Substitutions in an antibody Fv modelled against a fungal bL12 protein

The target was a large ribosomal subunit protein bL12 C-terminal domain-containing protein from Ascomycota.

Target sequence: MSFAAPSSGPSSSSAAAPPPAEEEEAAPAPAAKTLFTLKLESFEATSKPKIIKEVKSMLGLSLVDSKKFAESAPKVLREGVPKEEAEKMVKTFEALGGKVSME

Starting Fv, numbered sequentially along each chain: VH: EVQLVQSGAEVKKPGASVKVSCKASGYTFTHYAHHWVRQAPGQGLEWIGGIYVGVDIIKYRQKFQGRVTMTADTSTSTVYMELSSLRSEDTAVYYCARLNYKDSDDDDDDDGPVWGQGTLVTVSS VL: DVQVTQSPSSLSASVGDRVTITCRSSQSLDIDLGIKDLSWYLHKPGKAPQLLIYEVSNRASGVPDRFSGSGSGTDFTLTISSLQPEDFATYYCMQDLSDRITFGQGTKVEIK

Folding the sequences together gives this model.
């Protein structure tokens, strides 16, 4: 969400140093991407109740809030998720008819 | 180990405020909603409100609207509940809880509900 | 807010008895999406509440088979098929269908 002190410039991700001086040179990918952001991208309309139940079960929200969450897709589910857990979440949602991206 | 640890008991006078803390450990607390539930002596459980920092959701039970504020500090993995304008009927044990649940689809038992140990708040003259 | 009301408020029973507790909601929990979300908790003095049943009828991990839940619409039940000494406690139903969670007033199960 709020990145930055604003406007911090897009790729300053980012940060002036970050990419060139940083990502590829500072090192081998330090911890090759170990934490992922998961976003609910979409879901089949017939799967909506199952997706809502999964969101509710996972996040601990009320049913109404989980419904609003799902209906707001694309929407971030979680940030900072380890790779193995992230892959499980993707597969869980795909089995229910949802699409989740990992970045 | 997955747990929620709350601050200690408080004694307050009517009209004061109390702020109870609830520190999460063993999991990433921004991944879940957290709720506050209280039990007054001789009474049942009463939901006060919930907060999910990761997606900016905060909800309060209507009777507490205007007197309760829930906040979180991501750097310490701590959620807070502050209740103002205290009355004697606010005397209760206050619990924080993570209320998610899952079918047992793998060995990740950490995903079930987690409750703090409770914090007694006594409001008396 | 959706209100839930339990019956009875208390009961006395012996070990081995079948116990049934009911919970009635002020509006149907079988809403448009076919999602039913009513939970049952057990609470003993000095301990945190323990989830027994979620989504009307699913037992939480580690909960014995003697506990079962059922119901639809506005009427729900928790059944303990054969009461054990550790089951003397107060039981709560909880709805989280709305954006504000509510608990029933509780049912105290006491030893006869």
């Amino acid at each position: 969400m709020s990145f930055a002190a604003p406007s911090s410039g897009p790729s300053s991700s980012s940060a002036a140093a970050p990419p060139p001086a940083e990502e590829e040179e500072a090192a081998p990918a330090p911890a090759a991407k170990t934490l992922f952001t998961l976003k609910l991208e979409s879901f089949e309309a017939t799967s909506k109740p199952k997706i809502i139940k999964e969101v509710k079960s996972m996040l601990g929200l009320s049913l109404v809030d989980s419904k609003k969450f799902a209906e707001s897709a694309p929407k971030v589910l979680r940030e900072g998720v380890p790779k193995e857990e992230a892959e499980k979440m993707v597969k869980t949602f795909e089995a229910l008819g949802g699409k989740v991206s990992m970045e | 180990e997955v747990q929620l640890v709350q601050s200690g008991a408080e004694v307050k006078k009517p009209g004061a405020s109390v702020k109870v803390s609830c520190k999460a450990s063993g999991y990433t607390f921004t991944h879940y909603a957290h709720h506050w539930v209280r039990q007054a002596p001789g009474q049942g459980l009463e939901w006060i409100g919930g907060i999910y920092v990761g997606v900016d959701i905060i909800k309060y039970r209507q009777k507490f609207q205007g007197r309760v504020t829930m906040t979180a500090d991501t750097s310490t993995s701590t959620v807070y509940m502050e209740l103002s304008s205290l009355r004697s009927e606010d005397t209760a044990v206050y619990y924080c809880a993570r209320l998610n649940y899952k079918d047992s689809d793998d060995d990740d038992d950490d995903d079930g509900p987690v409750w703090g140990q409770g914090t007694l708040v006594t409001v008396s003259s | 807010d959706v209100q839930v009301t339990q019956s009875p408020s208390s009961l006395s029973a012996s070990v081995g008895d079948r116990v049934t507790i009911t919970c009635r909601s002020s509006q149907s929990l079988d809403i448009d999406l076919g999602i039913k979300d009513l939970s049952w908790y057990l609470h003993k003095p000095g301990k945190a509440p323990q989830l027994l049943i979620y989504e009307v009828s699913n037992r939480a991990s580690g909960v014995p088979d003697r506990f079962s839940g059922s119901g639809s619409g506005t009427d729900f039940t928790l059944t303990i098929s054969s009461l054990q000494p550790e089951d003397f406690a107060t039981y709560y139903c909880m709805q989280d269908l709305s954006d504000r969670i509510t608990f029933g007033q509780g049912t105290k199960v006491e030893i006869k």

All structures and effects on binding were computed rather than measured, and reflect how a structure prediction model judged the interface.

The first mutant carried heavy-chain Y52H, in CDR-H2, and was predicted to bind far better than the starting Fv. The tyrosine had rested against target L59 and L61 and hydrogen-bonded to the backbone of target L77. Histidine stayed against the leucines but bonded to the backbone of target L59 instead. The Fv settled into a different position, losing the hydrogen bonds from heavy-chain H35 to the target G60 backbone and from heavy-chain Y101 to target K56. A compact, polar ring probably suited this site better than a large one. This mutant became the parent sequence.

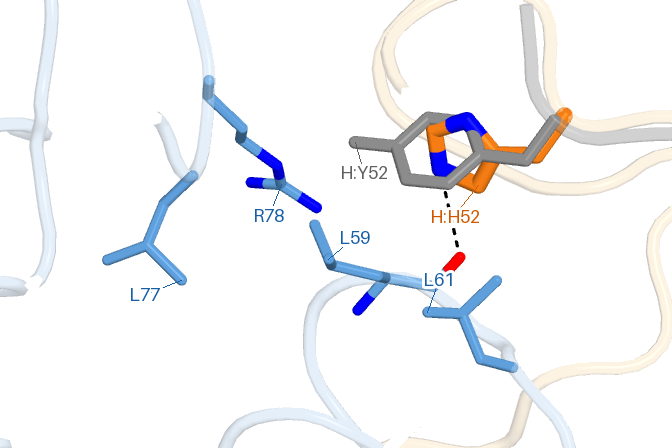
Heavy-chain Y52H near target L59, L61, L77 and R78, with the old side chain in gray, the new one in orange and target residues in blue. Only one of the repeated predictions is pictured each time, with dashes for its possible hydrogen bonds; a bond that most other predictions lack is treated as absent in the text.

Light-chain L97Y, in CDR-L3, was predicted to be harmless, with no gain over the parent sequence. Leucine had touched target L63 and formed a main-chain hydrogen bond with target V64. Tyrosine preserved this arrangement and also leaned on target V64. A bond between backbones needs no particular side chain, which may explain the tolerance. Leucine was retained.

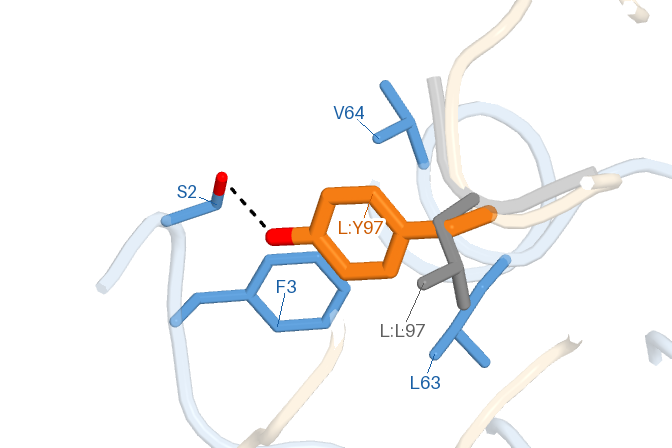
Light-chain L97Y near target L63 and V64, with the old binder superimposed on the new pose.

At the neighbouring position, light-chain D96T left the modelled interaction about as strong as before. The aspartate's salt bridge to target K56 became a hydrogen bond from threonine, while the backbone bond to target L63 persisted. A neutral polar group apparently served as well as a charge here, and the parent sequence was unchanged.

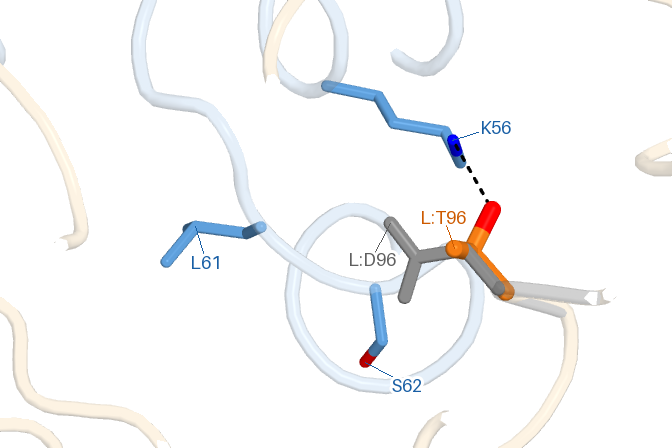
Light-chain D96T with target K56, L61 and S62.

Heavy-chain I57H, in CDR-H2, was predicted to boost binding. Isoleucine had lain against target L61 and D65, but a hydrocarbon cannot hydrogen-bond to a carboxylate. Histidine covered the same residues and added a hydrogen bond to target D65, so it plausibly matched this partly oily, partly charged surface better. Nearby, heavy-chain H35 regained its bond to the target G60 backbone, while heavy-chain H52 lost its bond to target L59. The substitution joined heavy-chain Y52H in the parent sequence.

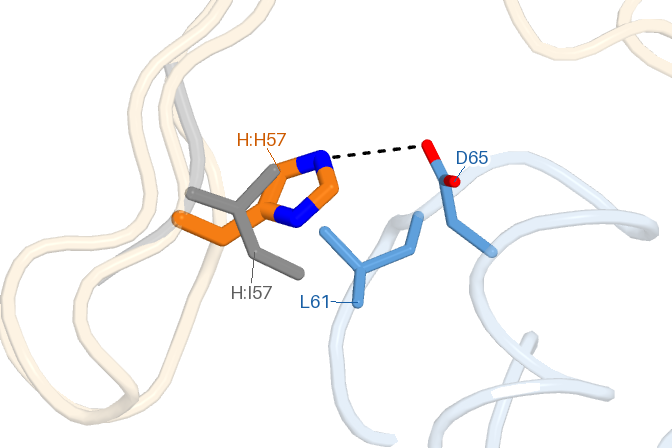
Heavy-chain I57H beside target L61 and D65.

Light-chain D96A made little difference to predicted binding. Alanine gave up the salt bridge to target K56 and kept only the main-chain bond to target L63, and heavy-chain H52 also lost touch with target L61. The aspartate side chain thus seemed dispensable in this background, perhaps because light-chain D37 also paired with target K56. The mutant was not carried forward.

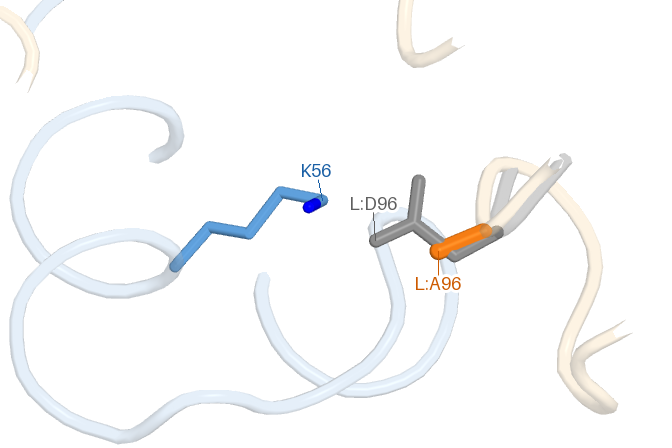
Light-chain D96A beside target K56.

With heavy-chain H52F, the modelled interaction became much weaker. Phenylalanine contacted target L59 and L61 just as histidine had, so the differences lay elsewhere. Heavy-chain H31 lost its backbone hydrogen bond to target R78 and its contact with target V81, and heavy-chain N100 came away from target G60, although heavy-chain D106 gained a salt bridge to target K88. Together with the original tyrosine, this suggested that a six-membered ring fitted the site poorly. Histidine stayed.

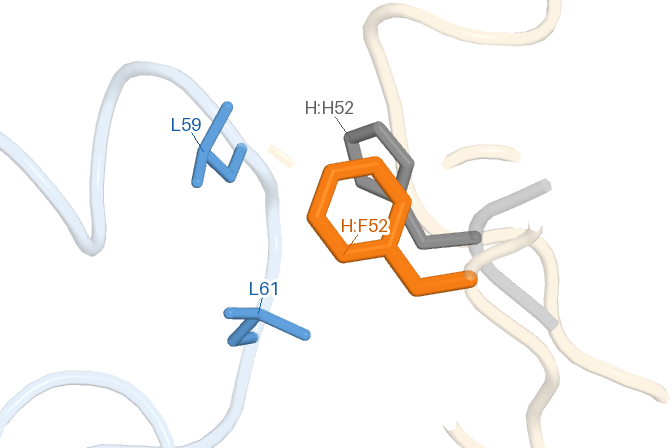
Heavy-chain H52F with target L59 and L61.

Light-chain L33I, in CDR-L1, was predicted to diminish binding. Either isomer sat against target P49 and I52. Light-chain I31 gained contact with target V64 and K67, and light-chain D96 with target S62, but light-chain D99 left target V64, and heavy-chain H31 lost its backbone bond to target R78 and its contact with target V81. Branching closer to the backbone may have altered the fit of the loop, though the contacts offered no clear cause. The parent sequence kept leucine.

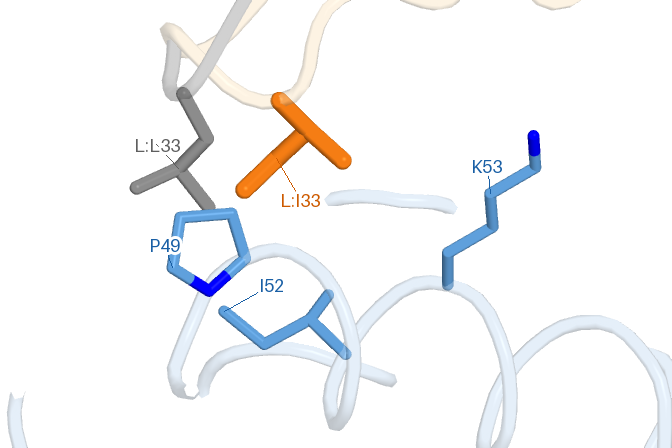
Light-chain L33I near target P49, I52 and K53.

The heavy-chain K102H mutant, altered in CDR-H3, was predicted to bind about as well as the parent sequence. Lysine had made a salt bridge with target E54, and histidine offered that glutamate a hydrogen bond. Exposed salt bridges often contribute little because water competes for the charges, which may have been the case here. The substitution was not adopted.

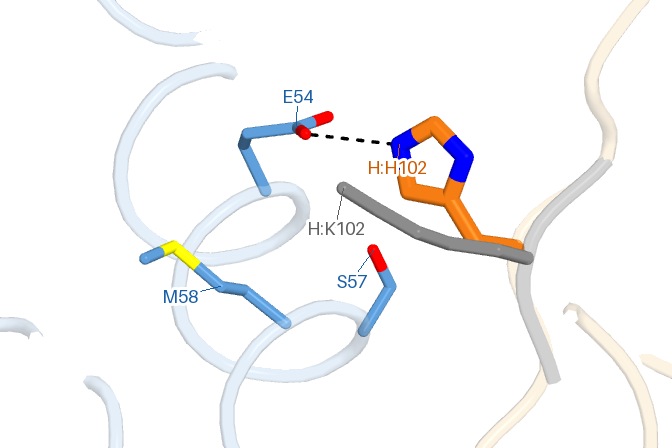
Heavy-chain K102H with target E54, S57 and M58.

Heavy-chain A33V, in CDR-H1, was predicted to be neutral. Valine kept alanine's main-chain bond to target L59 and its contact with target G60, and reached target L61 as well. Contacts also formed between heavy-chain D106 and target K88, light-chain D96 and target S62, and light-chain L97 and target V64. However, heavy-chain H35 lost its bond to target G60, and heavy-chain H31 lost part of its hold around target R78 and V81. The gains and losses may have cancelled, and alanine remained.

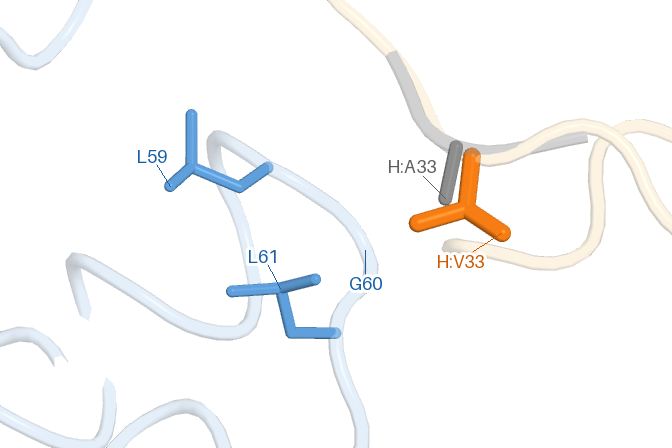
Heavy-chain A33V beside target L59, G60 and L61.

Heavy-chain H57R was predicted to be very harmful. Arginine formed a salt bridge with target D65 but gave up histidine's close fit against target L61 and D65. Heavy-chain H31 now bonded to target R78 through its side chain instead of its backbone, and lost target E79 and V81. Meanwhile, heavy-chain H52 recovered its bond to target L59, and light-chain I31 met target V64. A complementary charge on a long, flexible side chain appeared to be a poor exchange for a well-seated ring. The mutant was set aside.

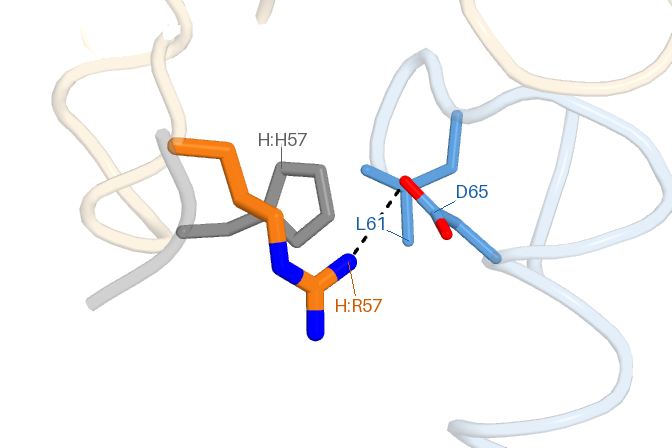
Heavy-chain H57R with target L61 and D65.

Heavy-chain D105Q, in CDR-H3, had no appreciable effect on computed binding. The aspartate had only grazed target K88. Although the Fv moved on the target, glutamine was similarly peripheral, brushing target R78, E85 and M89. Neither side chain seemed engaged enough to matter, and the parent sequence stood.

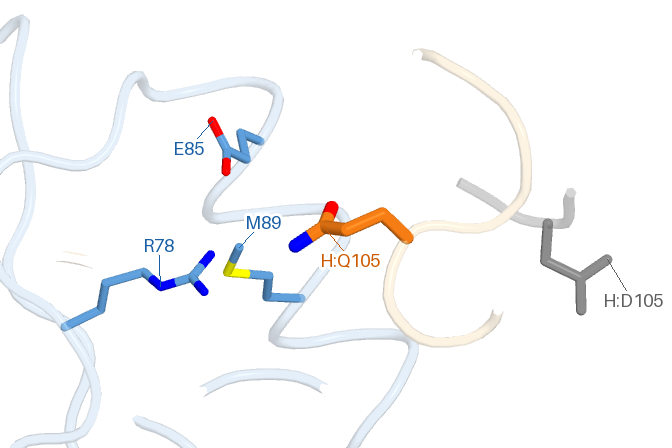
Heavy-chain D105Q near target R78, E85 and M89, with the old binder superimposed on the new pose.

Heavy-chain H31Y, in CDR-H1, was predicted to be harmless but brought no advantage. Histidine had rested on target R78 and V81, with hydrogen bonds from its backbone to target R78 and from its ring to the target E79 backbone. Tyrosine covered the same surface but bonded to the backbone of target G80 instead. Having a ring here may have mattered more than the exact bonding pattern. Histidine was kept.

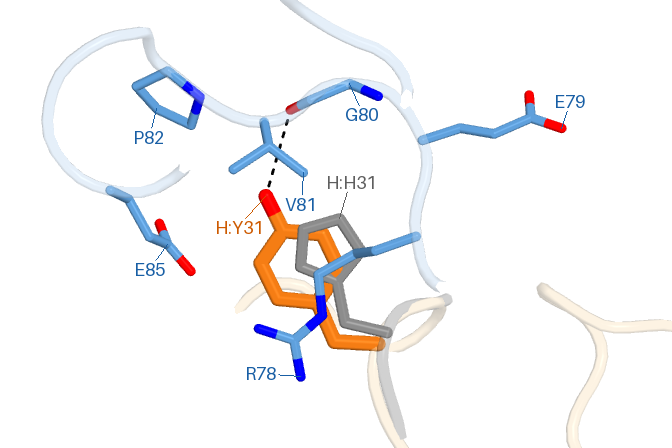
Heavy-chain H31Y alongside target R78, E79, G80 and V81.

Predicted binding held steady with heavy-chain K102Y. The salt bridge to target E54 disappeared, and the tyrosine lay against target S57. Since lysine, histidine and tyrosine all fared alike, this position did not appear to need a positive charge. The parent sequence was left as it was.

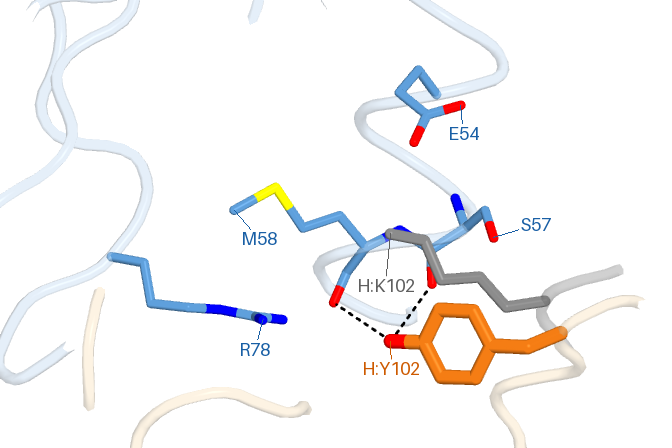
Heavy-chain K102Y with target E54, S57, M58 and R78.

Light-chain D37S, in CDR-L1, was predicted to be helpful. Aspartate had pressed against target K56 in a salt bridge, whereas serine hardly reached target K56 or L63. In addition, heavy-chain K59 lost its salt bridge to target D65, heavy-chain H52 lost contact with target L61, and light-chain D99 came near the like charge of target D65. These contacts did not explain the improvement. One possibility is that light-chain D37 and D96 had crowded more negative charge around target K56 than it could balance. The substitution was added to the parent sequence.

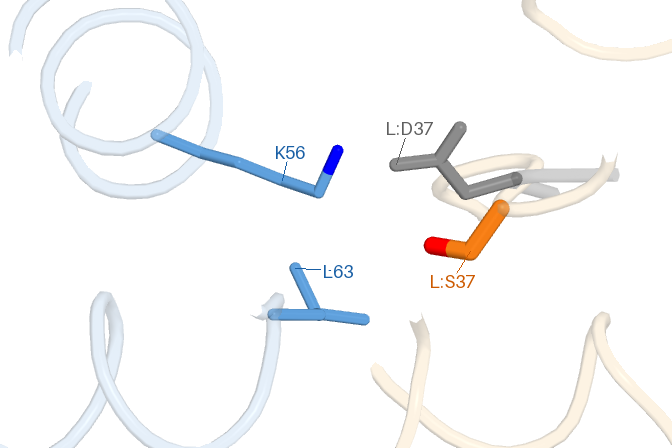
Light-chain D37S near target K56 and L63.

The light-chain D99N mutant, altered in CDR-L3, was predicted to bind much like this new parent sequence. Asparagine removed the negative charge near target D65 and, with the Fv repositioned, only skimmed target S62, V64, D65 and K68. The apparent repulsion had probably cost little, and the aspartate was retained.

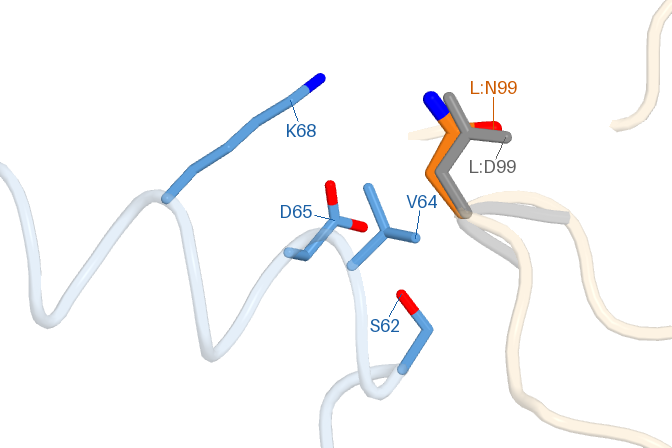
Light-chain D99N with target S62, V64, D65 and K68.

Heavy-chain H52D was predicted to diminish binding sharply. Histidine had been seated on target L59, but aspartate made only glancing contact with target L59 and L61. Heavy-chain A33 and N100 also stopped pressing on target G60. A short, charged side chain was presumably a poor partner for the leucines, so simply being smaller than tyrosine was not enough. The parent sequence kept histidine.

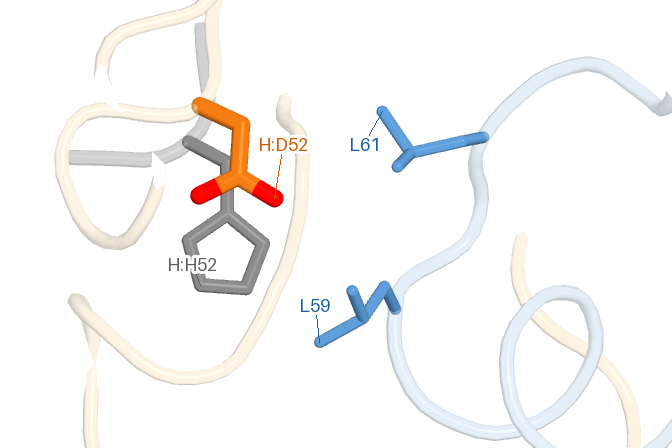
Heavy-chain H52D beside target L59 and L61.

Light-chain D99K left the modelled interaction essentially unchanged. Reversing the charge removed the acid next to target D65, yet lysine formed no salt bridge and stayed at the fringe of target S62, V64 and D65. Negative, neutral and positive residues had now behaved alike, as might be expected at a loosely engaged edge. The substitution was not kept.

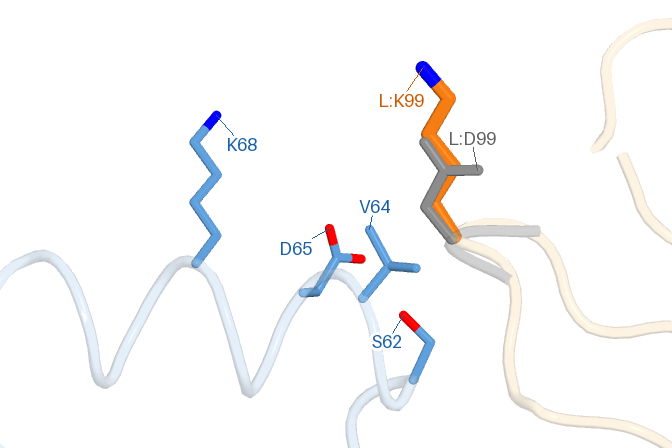
Light-chain D99K near target S62, V64, D65 and K68.

Heavy-chain H57R, this time in the parent sequence containing light-chain D37S, was predicted to bind worse. Arginine again traded histidine's snug contact with target L61 and D65 for a salt bridge to the latter. As the Fv moved, heavy-chain H52 regained its bond to target L59 and its contact with target L61, and light-chain I35 reached target P49. Against that, heavy-chain H31 lost its backbone bond to target R78, and heavy-chain H35 and N100 lost their contacts with target G60. A penalty in both backgrounds supported the inference that fit outweighed charge here, and histidine was retained.

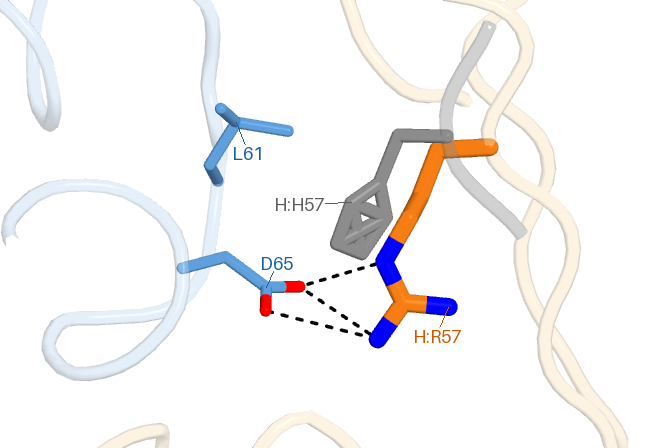
Heavy-chain H57R alongside target L61 and D65.

The best design overall combined heavy-chain Y52H and I57H with light-chain D37S. It was predicted to bind far better than the starting Fv, and its interface was modelled with confidence.

Final Fv sequence: VH: EVQLVQSGAEVKKPGASVKVSCKASGYTFTHYAHHWVRQAPGQGLEWIGGIHVGVDHIKYRQKFQGRVTMTADTSTSTVYMELSSLRSEDTAVYYCARLNYKDSDDDDDDDGPVWGQGTLVTVSS VL: DVQVTQSPSSLSASVGDRVTITCRSSQSLDIDLGIKSLSWYLHKPGKAPQLLIYEVSNRASGVPDRFSGSGSGTDFTLTISSLQPEDFATYYCMQDLSDRITFGQGTKVEIK

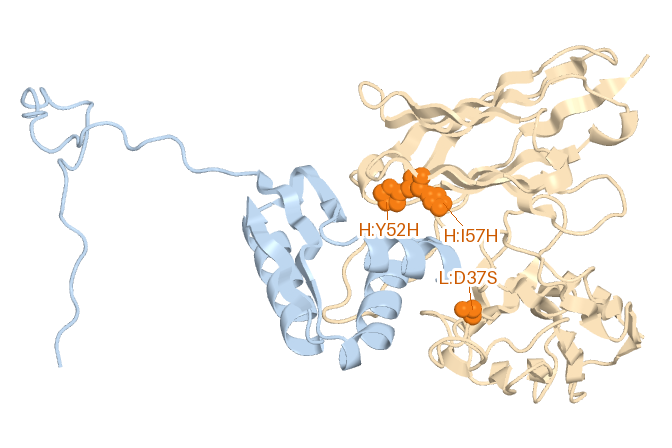
The whole final complex, with the target in pale blue, the binder in pale orange and the side chains that differ from the start as orange spheres.

For this target, the predictions favored a binder that followed the backbone from target S57 to V64, with hydrogen bonds from heavy-chain A33, H35 and N100 and light-chain D96 and L97. The clearest side-chain preferences lay in CDR-H2: histidine at heavy-chain 52, against target L59, and histidine at heavy-chain 57, covering target L61 while bonding to target D65. On the flanks, either histidine or tyrosine served at heavy-chain 31, over target R78 and V81, and the aliphatic light-chain L33 and I35 covered target P49, I52, K53 and L63. Serine was favored over aspartate at light-chain 37.

The predictions argued against tyrosine, phenylalanine or aspartate at heavy-chain 52, arginine at heavy-chain 57 and isoleucine at light-chain 33. They were largely indifferent to the charges tried at heavy-chain 102 and 105 and light-chain 96 and 99, although light-chain 96 was varied only while light-chain D37 was present. Overall, they favored compact, polar rings fitted around target L59 and L61 over additional salt bridges.